Side-chain choices for an antibody against a TGS domain

A surface that mixes charged side chains, nonpolar patches and exposed backbone poses a chemical problem: a binder must cover the greasy parts while finding partners for the polar groups it takes out of water. The site considered here was such a surface, on the TGS domain of threonine–tRNA ligase from Acidobacterium capsulatum, and the binder was an antibody Fv. Every structure and binding effect described here was predicted by computation, not measured.

Target sequence: KQIQVTLPDGTVKTFPAGTTPFQVAESISPRLAQAAVVARIQTTQPAAATVTAGSEADSKTASEAAMYSAADPGAPRLVDLSTPLEEDVQLALLT

Starting antibody: VH: EVTLKESGPALVKPTQTLTLTCTFSGFSLDAFLTEVGWIRQPPGKALEWLANIDYEDTKYYNPSLKNRLTISKDTSKNQVVLTMTNMDPVDTATYYCARIKNFVYTVWGQGTMVTVSS VL: DIQMTQSPSSLSASVGDRVTITCLASEDIRKELAWYQQKPGKAPKLLIYAADKLESGVPSRFSGSGSGTDYTLTISSLQPEDFATYYCQQSYNLHDTFGGGTKVEIK

Structure prediction before any mutation:
Amino acid sequence: KQIQVTLPDGTVKTFPAGTTPFQVAESISPRLAQAAVVARIQTTQPAAATVTAGSEADSKTASEAAMYSAADPGAPRLVDLSTPLEEDVQLALLT
Amino acid sequence: EVTLKESGPALVKPTQTLTLTCTFSGFSLDAFLTEVGWIRQPPGKALEWLANIDYEDTKYYNPSLKNRLTISKDTSKNQVVLTMTNMDPVDTATYYCARIKNFVYTVWGQGTMVTVSS
Amino acid sequence: DIQMTQSPSSLSASVGDRVTITCLASEDIRKELAWYQQKPGKAPKLLIYAADKLESGVPSRFSGSGSGTDYTLTISSLQPEDFATYYCQQSYNLHDTFGGGTKVEIK
């Protein structure tokens, strides 16, 4: 399985799932891998973000609304450089 | 077009502090993998790296000189400032600033000659 | 710290000659090496990055090669405008290091 990693300049690179931010940094340059101390990631967010479910009486309506959008958990978060990346992300390598 | 220009005094007395300003245009120092660095060259001699400041405001110094060097940036003015304390005649050199992109010195200023003399 | 040793320190050659300059790193730098040209009275100019990649606008007679600790800049057919001093520079670690330079004089 492959994942897409978007770098701060908008460049998109493809890696196997389980690739770490350290490995992404090293693929760019050993210097960057030495300089980075932490990564900031954010799941790549689809447009037209989130629909909340209604009451139980509205369960069919909530199901249809969920088909129209995905909830995005997606606030940026800091992770260790050794953290496996399992899905498409926006990645910043903080020095 | 990317340009950099060094400014500061041409003559400094021994023990004084040198302050050099690099004013640049055509790029943002906040851009990913962008840095500005300072390199000097004594007359007739090799290039010597002094210091870099990167897009995250992380600073890197030549270990043999780090007690004498301070680098800073002002992104709003497109400037990077190098300060070097306790100048000595052996520090007489042309001082360059340069843009680093992907860890390579891609564009250099014209350099400014600094003479350290009593 | 990584030391960069360039050789020769100077050379003389004729127009049309093939010129080879070497740069030896004190440890493996994994092709994180650049070459610069400096003409008298001017700032250095980037020629080669990543050991073997030619910077835009640089004539194709310039080429770089090498890996590990041993790197080479080659000028396949020396031209009058190639009279200059050439420097290598490693960017493998956090403390950039330049080689001592090679001055190329044209006979």

Antibody residues carry H: for the heavy chain or L: for the light chain, and are numbered sequentially along each chain rather than by an antibody scheme. Target residues have no prefix.

In the starting model, H:Phe32 lay against target Leu7, Pro8, Asp9 and Ile28, while H:Phe103 covered Ser29, Arg31 and Leu32. CDR-H2 reached Leu93 and Thr95, and the light chain met the helical residues Glu26, Pro30, Arg31, Gln34 and Ala35. Each variant was built on and compared with the working design, meaning the best one up to that point.

Changing L:Asn93 to Thr, in CDR-L3, left predicted binding about the same. Both residues made a backbone hydrogen bond with target Arg31, a kind of contact that need not depend on the side chain. L:Ser91 gained a backbone hydrogen bond with Arg31 too, without evident benefit, and the starting antibody remained the working design.

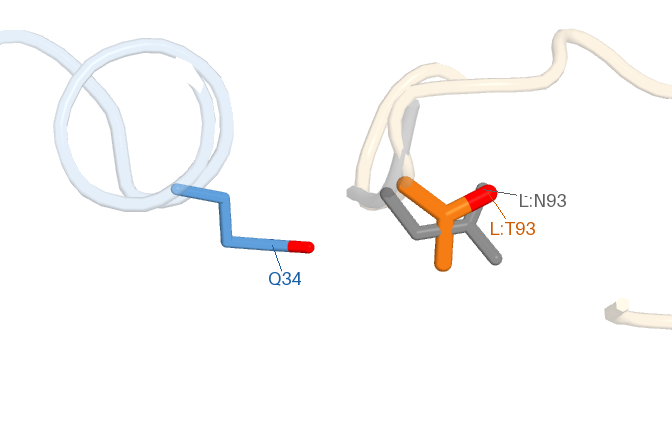
L:Asn93 to Thr beside target Gln34, with the old side chain in gray, the new one in orange and the target in blue. In every panel, a dashed line is a polar contact in that particular model; the text counts only contacts that most of the models share.

H:Tyr55 to Phe, in CDR-H2, performed much like the working design in silico. Removing the hydroxyl removed a hydrogen bond to the backbone of target Leu93 and left the ring grazing Leu32, Leu93 and Thr95. That bond was apparently worth little, perhaps because water could replace it. Tyrosine stayed.

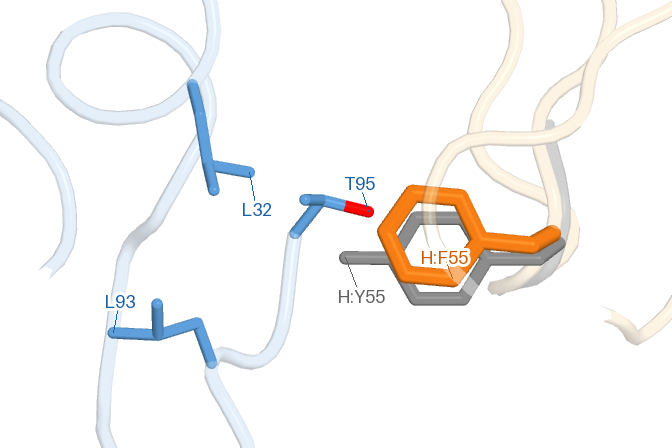
H:Tyr55 to Phe, with target Leu32, Leu93 and Thr95.

Combining H:Asn102 to Lys, in CDR-H3, with L:Asn93 to Thr was predicted to improve binding slightly. Neither residue at H:102 touched the target consistently, and the backbone bonds from L:Thr93 and L:Ser91 to Arg31 had already appeared with threonine alone. Since that earlier variant was neutral, the gain probably involved the lysine, by itself or in combination, although the contacts did not explain it. Both mutations entered the working design.

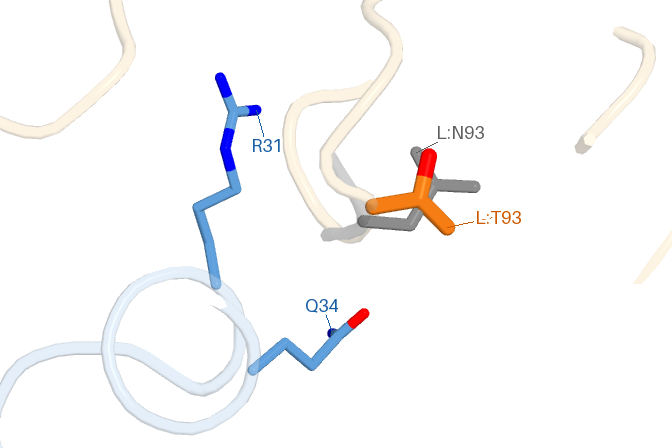
L:Asn93 to Thr, with target Arg31 and Gln34.

With H:Phe103 to Gly, also in CDR-H3, the modelled interaction hardly changed in strength. The ring's packing on target Ser29, Arg31 and Leu32 vanished, and contacts from L:Arg30 to Pro30 and L:Ser91 to Arg31 were lost. Gains elsewhere may have compensated: H:Glu35 formed a salt bridge with Arg31, H:Leu33 met Ile28, and H:Tyr55 settled against Thr95. Glycine was not adopted.

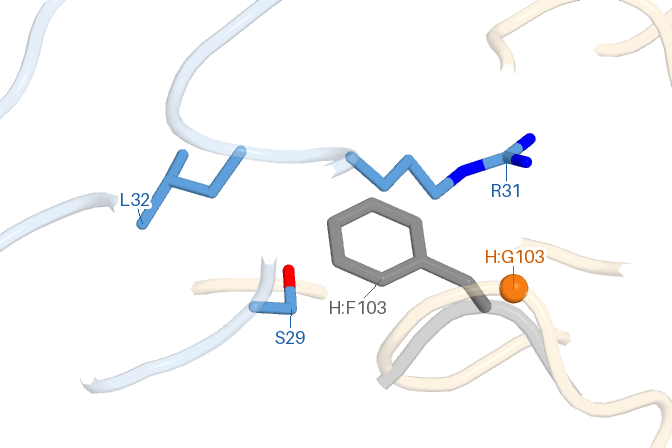
H:Phe103 to Gly, with target Ser29, Arg31 and Leu32.

H:Phe103 to Tyr outperformed the working design in silico and was carried forward. The ring covered the same target residues, Ser29, Arg31 and Leu32, while neighbouring H:Lys102 now lay against Ile28 and hydrogen-bonded to its backbone. The added hydroxyl showed no bond of its own to the target, so it may have suited this partly polar patch and helped indirectly, by adjusting how the loop sat.

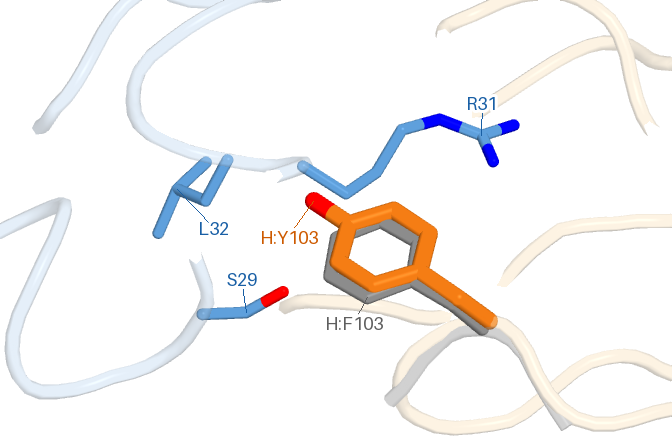
H:Phe103 to Tyr, with target Ser29, Arg31 and Leu32.

Mutating L:Ser91 to Asn, in CDR-L3, made no appreciable difference to predicted binding. Serine's backbone hydrogen bond with target Arg31 gave way to a glancing contact. That bond had now come and gone with little effect, suggesting that it was dispensable. Serine was retained.

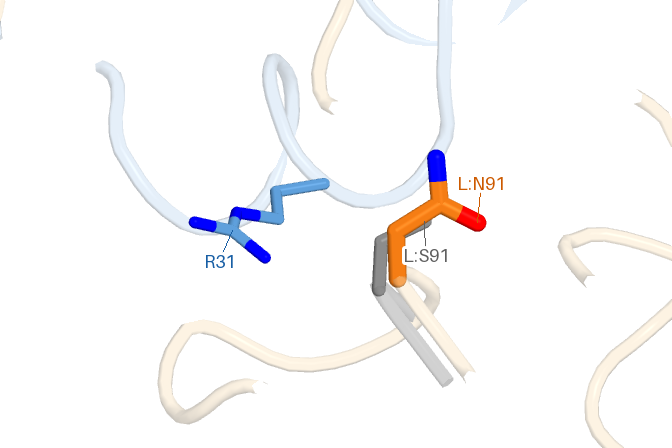
L:Ser91 to Asn, with target Arg31.

The variant carrying L:Leu94 to Tyr, further along CDR-L3, was predicted to bind far worse and was dropped. Leucine had rested against target Gln34 and Ala35, whereas tyrosine only brushed Arg31. Across the interface, H:Phe32 lost Leu32, and H:Asp54 and H:Thr58 lost hydrogen bonds to Thr95, although H:Glu56 and L:Glu32 made new ones to the target. The longer, rigid side chain probably could not fit against the helix and shifted the whole antibody.

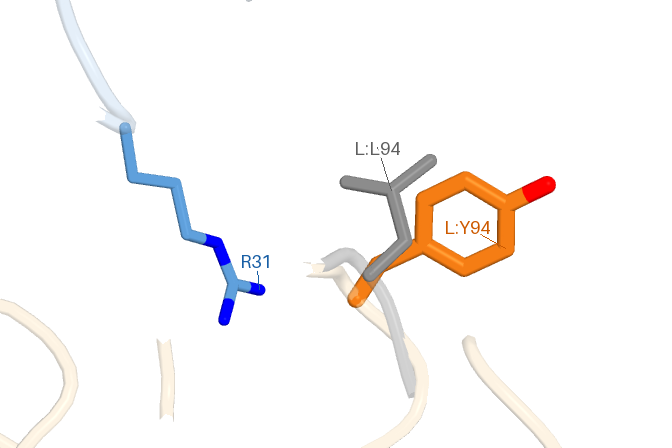
L:Leu94 to Tyr near target Arg31, with the old binder laid onto the new pose.

L:Glu32 to Val, in CDR-L1, slightly underperformed in silico. Valine still packed against target Pro30, and L:Tyr92 gained contacts with Gln34, but H:Lys102 let go of Ile28 and H:Phe32 of Leu32. The small cost may therefore have arisen away from the mutation itself, and the working design was unchanged.

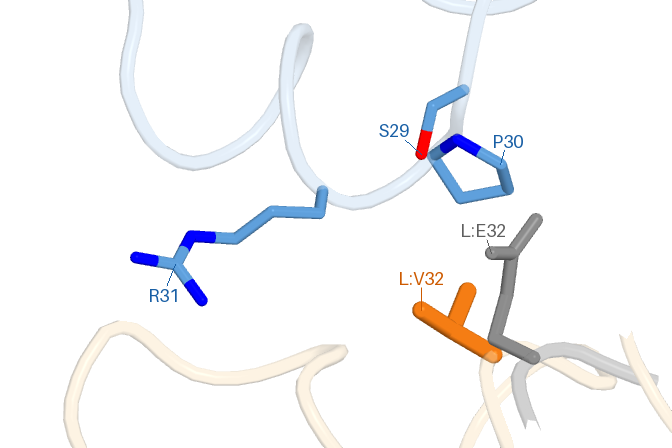
L:Glu32 to Val, with target Ser29, Pro30 and Arg31.

Taking L:Glu32 to Thr made the modelled interaction weaker. Packing on target Pro30 faded to marginal contact with Ser29, Pro30 and Arg31. Despite gains by H:Glu56 and L:Tyr92, H:Phe32 again lost Leu32, and H:Asp54 and H:Thr58 lost bonds to Thr95. Valine and threonine are both short, branched and uncharged, so glutamate's reach or charge may have helped position the antibody. Glutamate was kept.

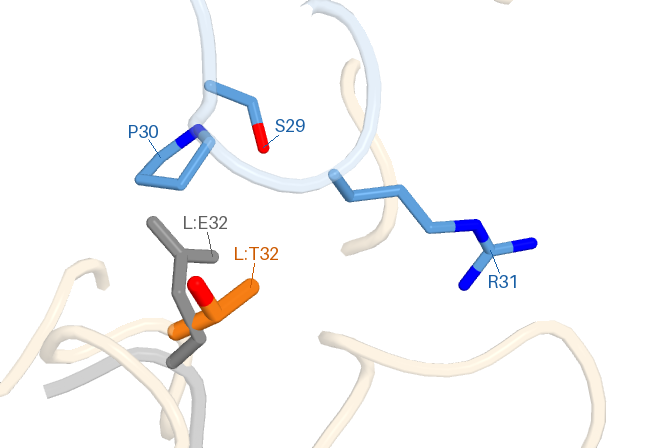
L:Glu32 to Thr, with target Ser29, Pro30 and Arg31.

H:Tyr55 to Trp was predicted to improve binding and joined the working design. By this stage the tyrosine only skimmed target Leu32, Leu93 and Thr95, whereas tryptophan packed against Leu32 and Thr95. The larger indole plausibly filled space that neither tyrosine nor phenylalanine could span, which would make ring size more useful here than a hydroxyl.

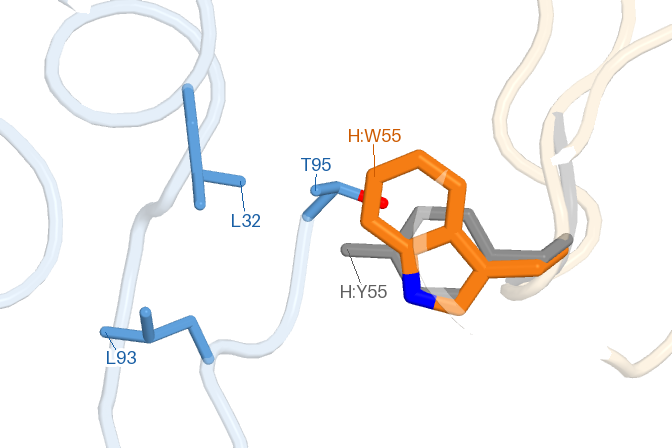
H:Tyr55 to Trp, with target Leu32, Leu93 and Thr95.

L:Tyr92 to Val, in CDR-L3, came out about level in silico and was not kept. Tyrosine had leaned on target Pro30 and made a backbone hydrogen bond with Gln34, while valine scarcely reached either. New backbone bonds from L:Leu94 to Arg31 and Gln34, with packing of L:Arg30 against Glu26, may have made up the difference.

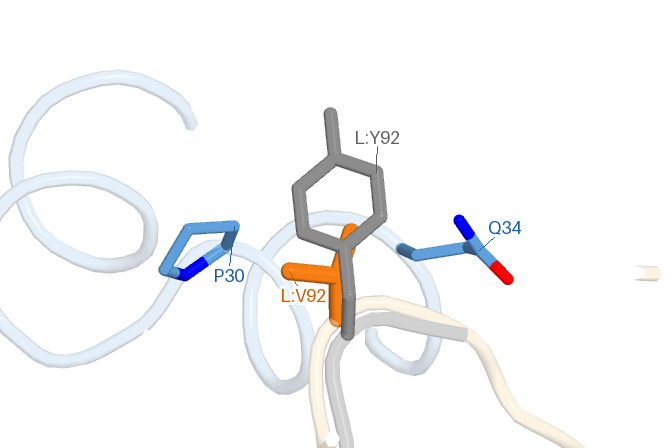
L:Tyr92 to Val, with target Pro30 and Gln34.

After L:Thr93 to Asp, predicted binding was essentially unchanged. Aspartate preserved the backbone hydrogen bond with target Arg31 but formed no salt bridge with it, a reminder that nearby opposite charges do not always pair. Threonine remained in place.

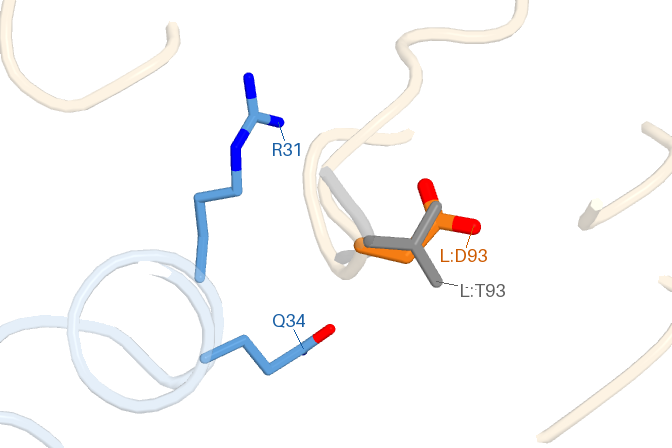
L:Thr93 to Asp, with target Arg31 and Gln34.

L:Thr93 to Gln was predicted to impair binding severely and was set aside. The backbone bond with target Arg31 disappeared, leaving only faint contact with Arg31 and Gln34. H:Phe32 also lost Asp9 and Leu32, and H:Glu56 took over from H:Asp54 at Thr95. Asparagine, threonine and aspartate had all kept the bond, so the longer glutamine may have disturbed the loop's fit. Even a backbone contact can place limits on the side chain.

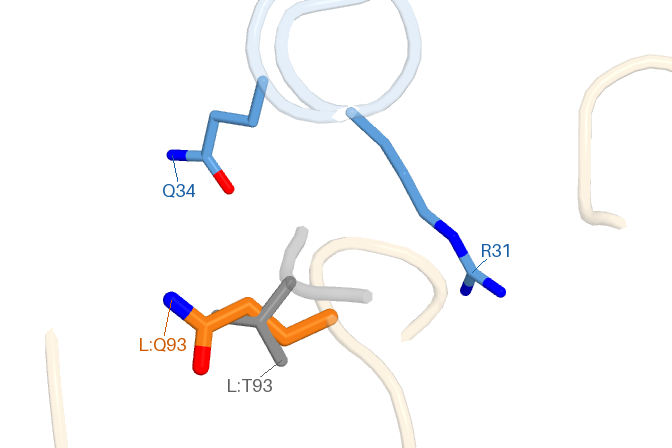
L:Thr93 to Gln, with target Arg31 and Gln34.

A variant pairing H:Tyr103 to Trp with L:Tyr92 to His underperformed the working design in silico. Tryptophan still covered target Ser29, Arg31 and Leu32, while histidine gave up the packing on Pro30 and the backbone bond with Gln34. Valine had lost those same contacts at no evident cost, and neither new mutation was tested alone, so the decline could not be assigned to either. Neither was carried forward.

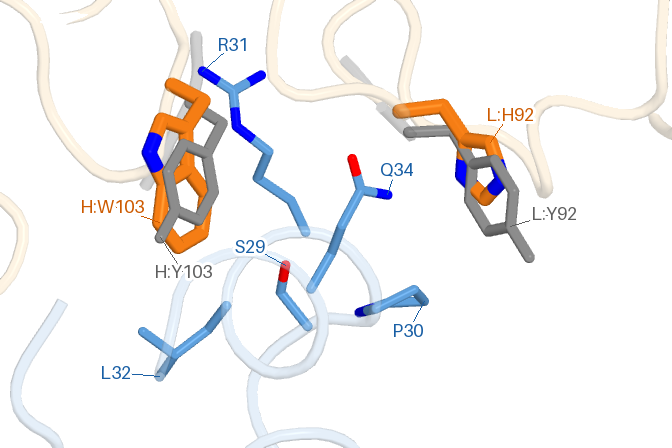
H:Tyr103 to Trp and L:Tyr92 to His, with target Ser29, Pro30, Arg31, Leu32 and Gln34.

The best design overall carried H:Tyr55 to Trp, H:Asn102 to Lys, H:Phe103 to Tyr and L:Asn93 to Thr. It was predicted to bind far better than the start, and its interface was modelled with confidence.

Final antibody: VH: EVTLKESGPALVKPTQTLTLTCTFSGFSLDAFLTEVGWIRQPPGKALEWLANIDWEDTKYYNPSLKNRLTISKDTSKNQVVLTMTNMDPVDTATYYCARIKKYVYTVWGQGTMVTVSS VL: DIQMTQSPSSLSASVGDRVTITCLASEDIRKELAWYQQKPGKAPKLLIYAADKLESGVPSRFSGSGSGTDYTLTISSLQPEDFATYYCQQSYTLHDTFGGGTKVEIK

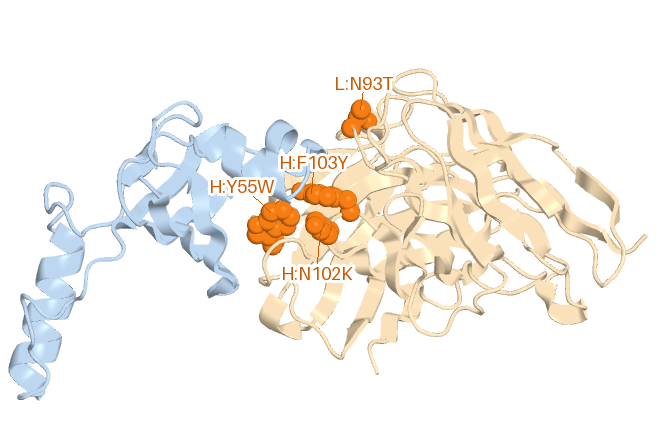
The whole final complex, with the target in pale blue, the antibody in pale orange and the side chains that differ from the start as orange spheres.

On the heavy chain, the predictions favored aromatic cover around target Leu32: tryptophan at H:55, reaching to Thr95, and tyrosine at H:103, with lysine at H:102 meeting Ile28. Other contacts in the final model came from positions that were never varied. H:Phe32 and H:Leu33 supplied nonpolar packing, H:Asp54 and H:Thr58 hydrogen-bonded to Thr95, and L:Arg30 and L:Asp96 formed salt bridges with Glu26 and Arg31, respectively.

On the light chain, the predictions favored preserving the fit against the target's helical residues, with leucine at L:94, glutamate at L:32 and a compact polar residue at L:93, while L:91 and L:92 each tolerated a substitution. They argued against short branched residues at L:32, against pairing H:Trp103 with L:His92, and most strongly against the added bulk of tyrosine at L:94 or length of glutamine at L:93.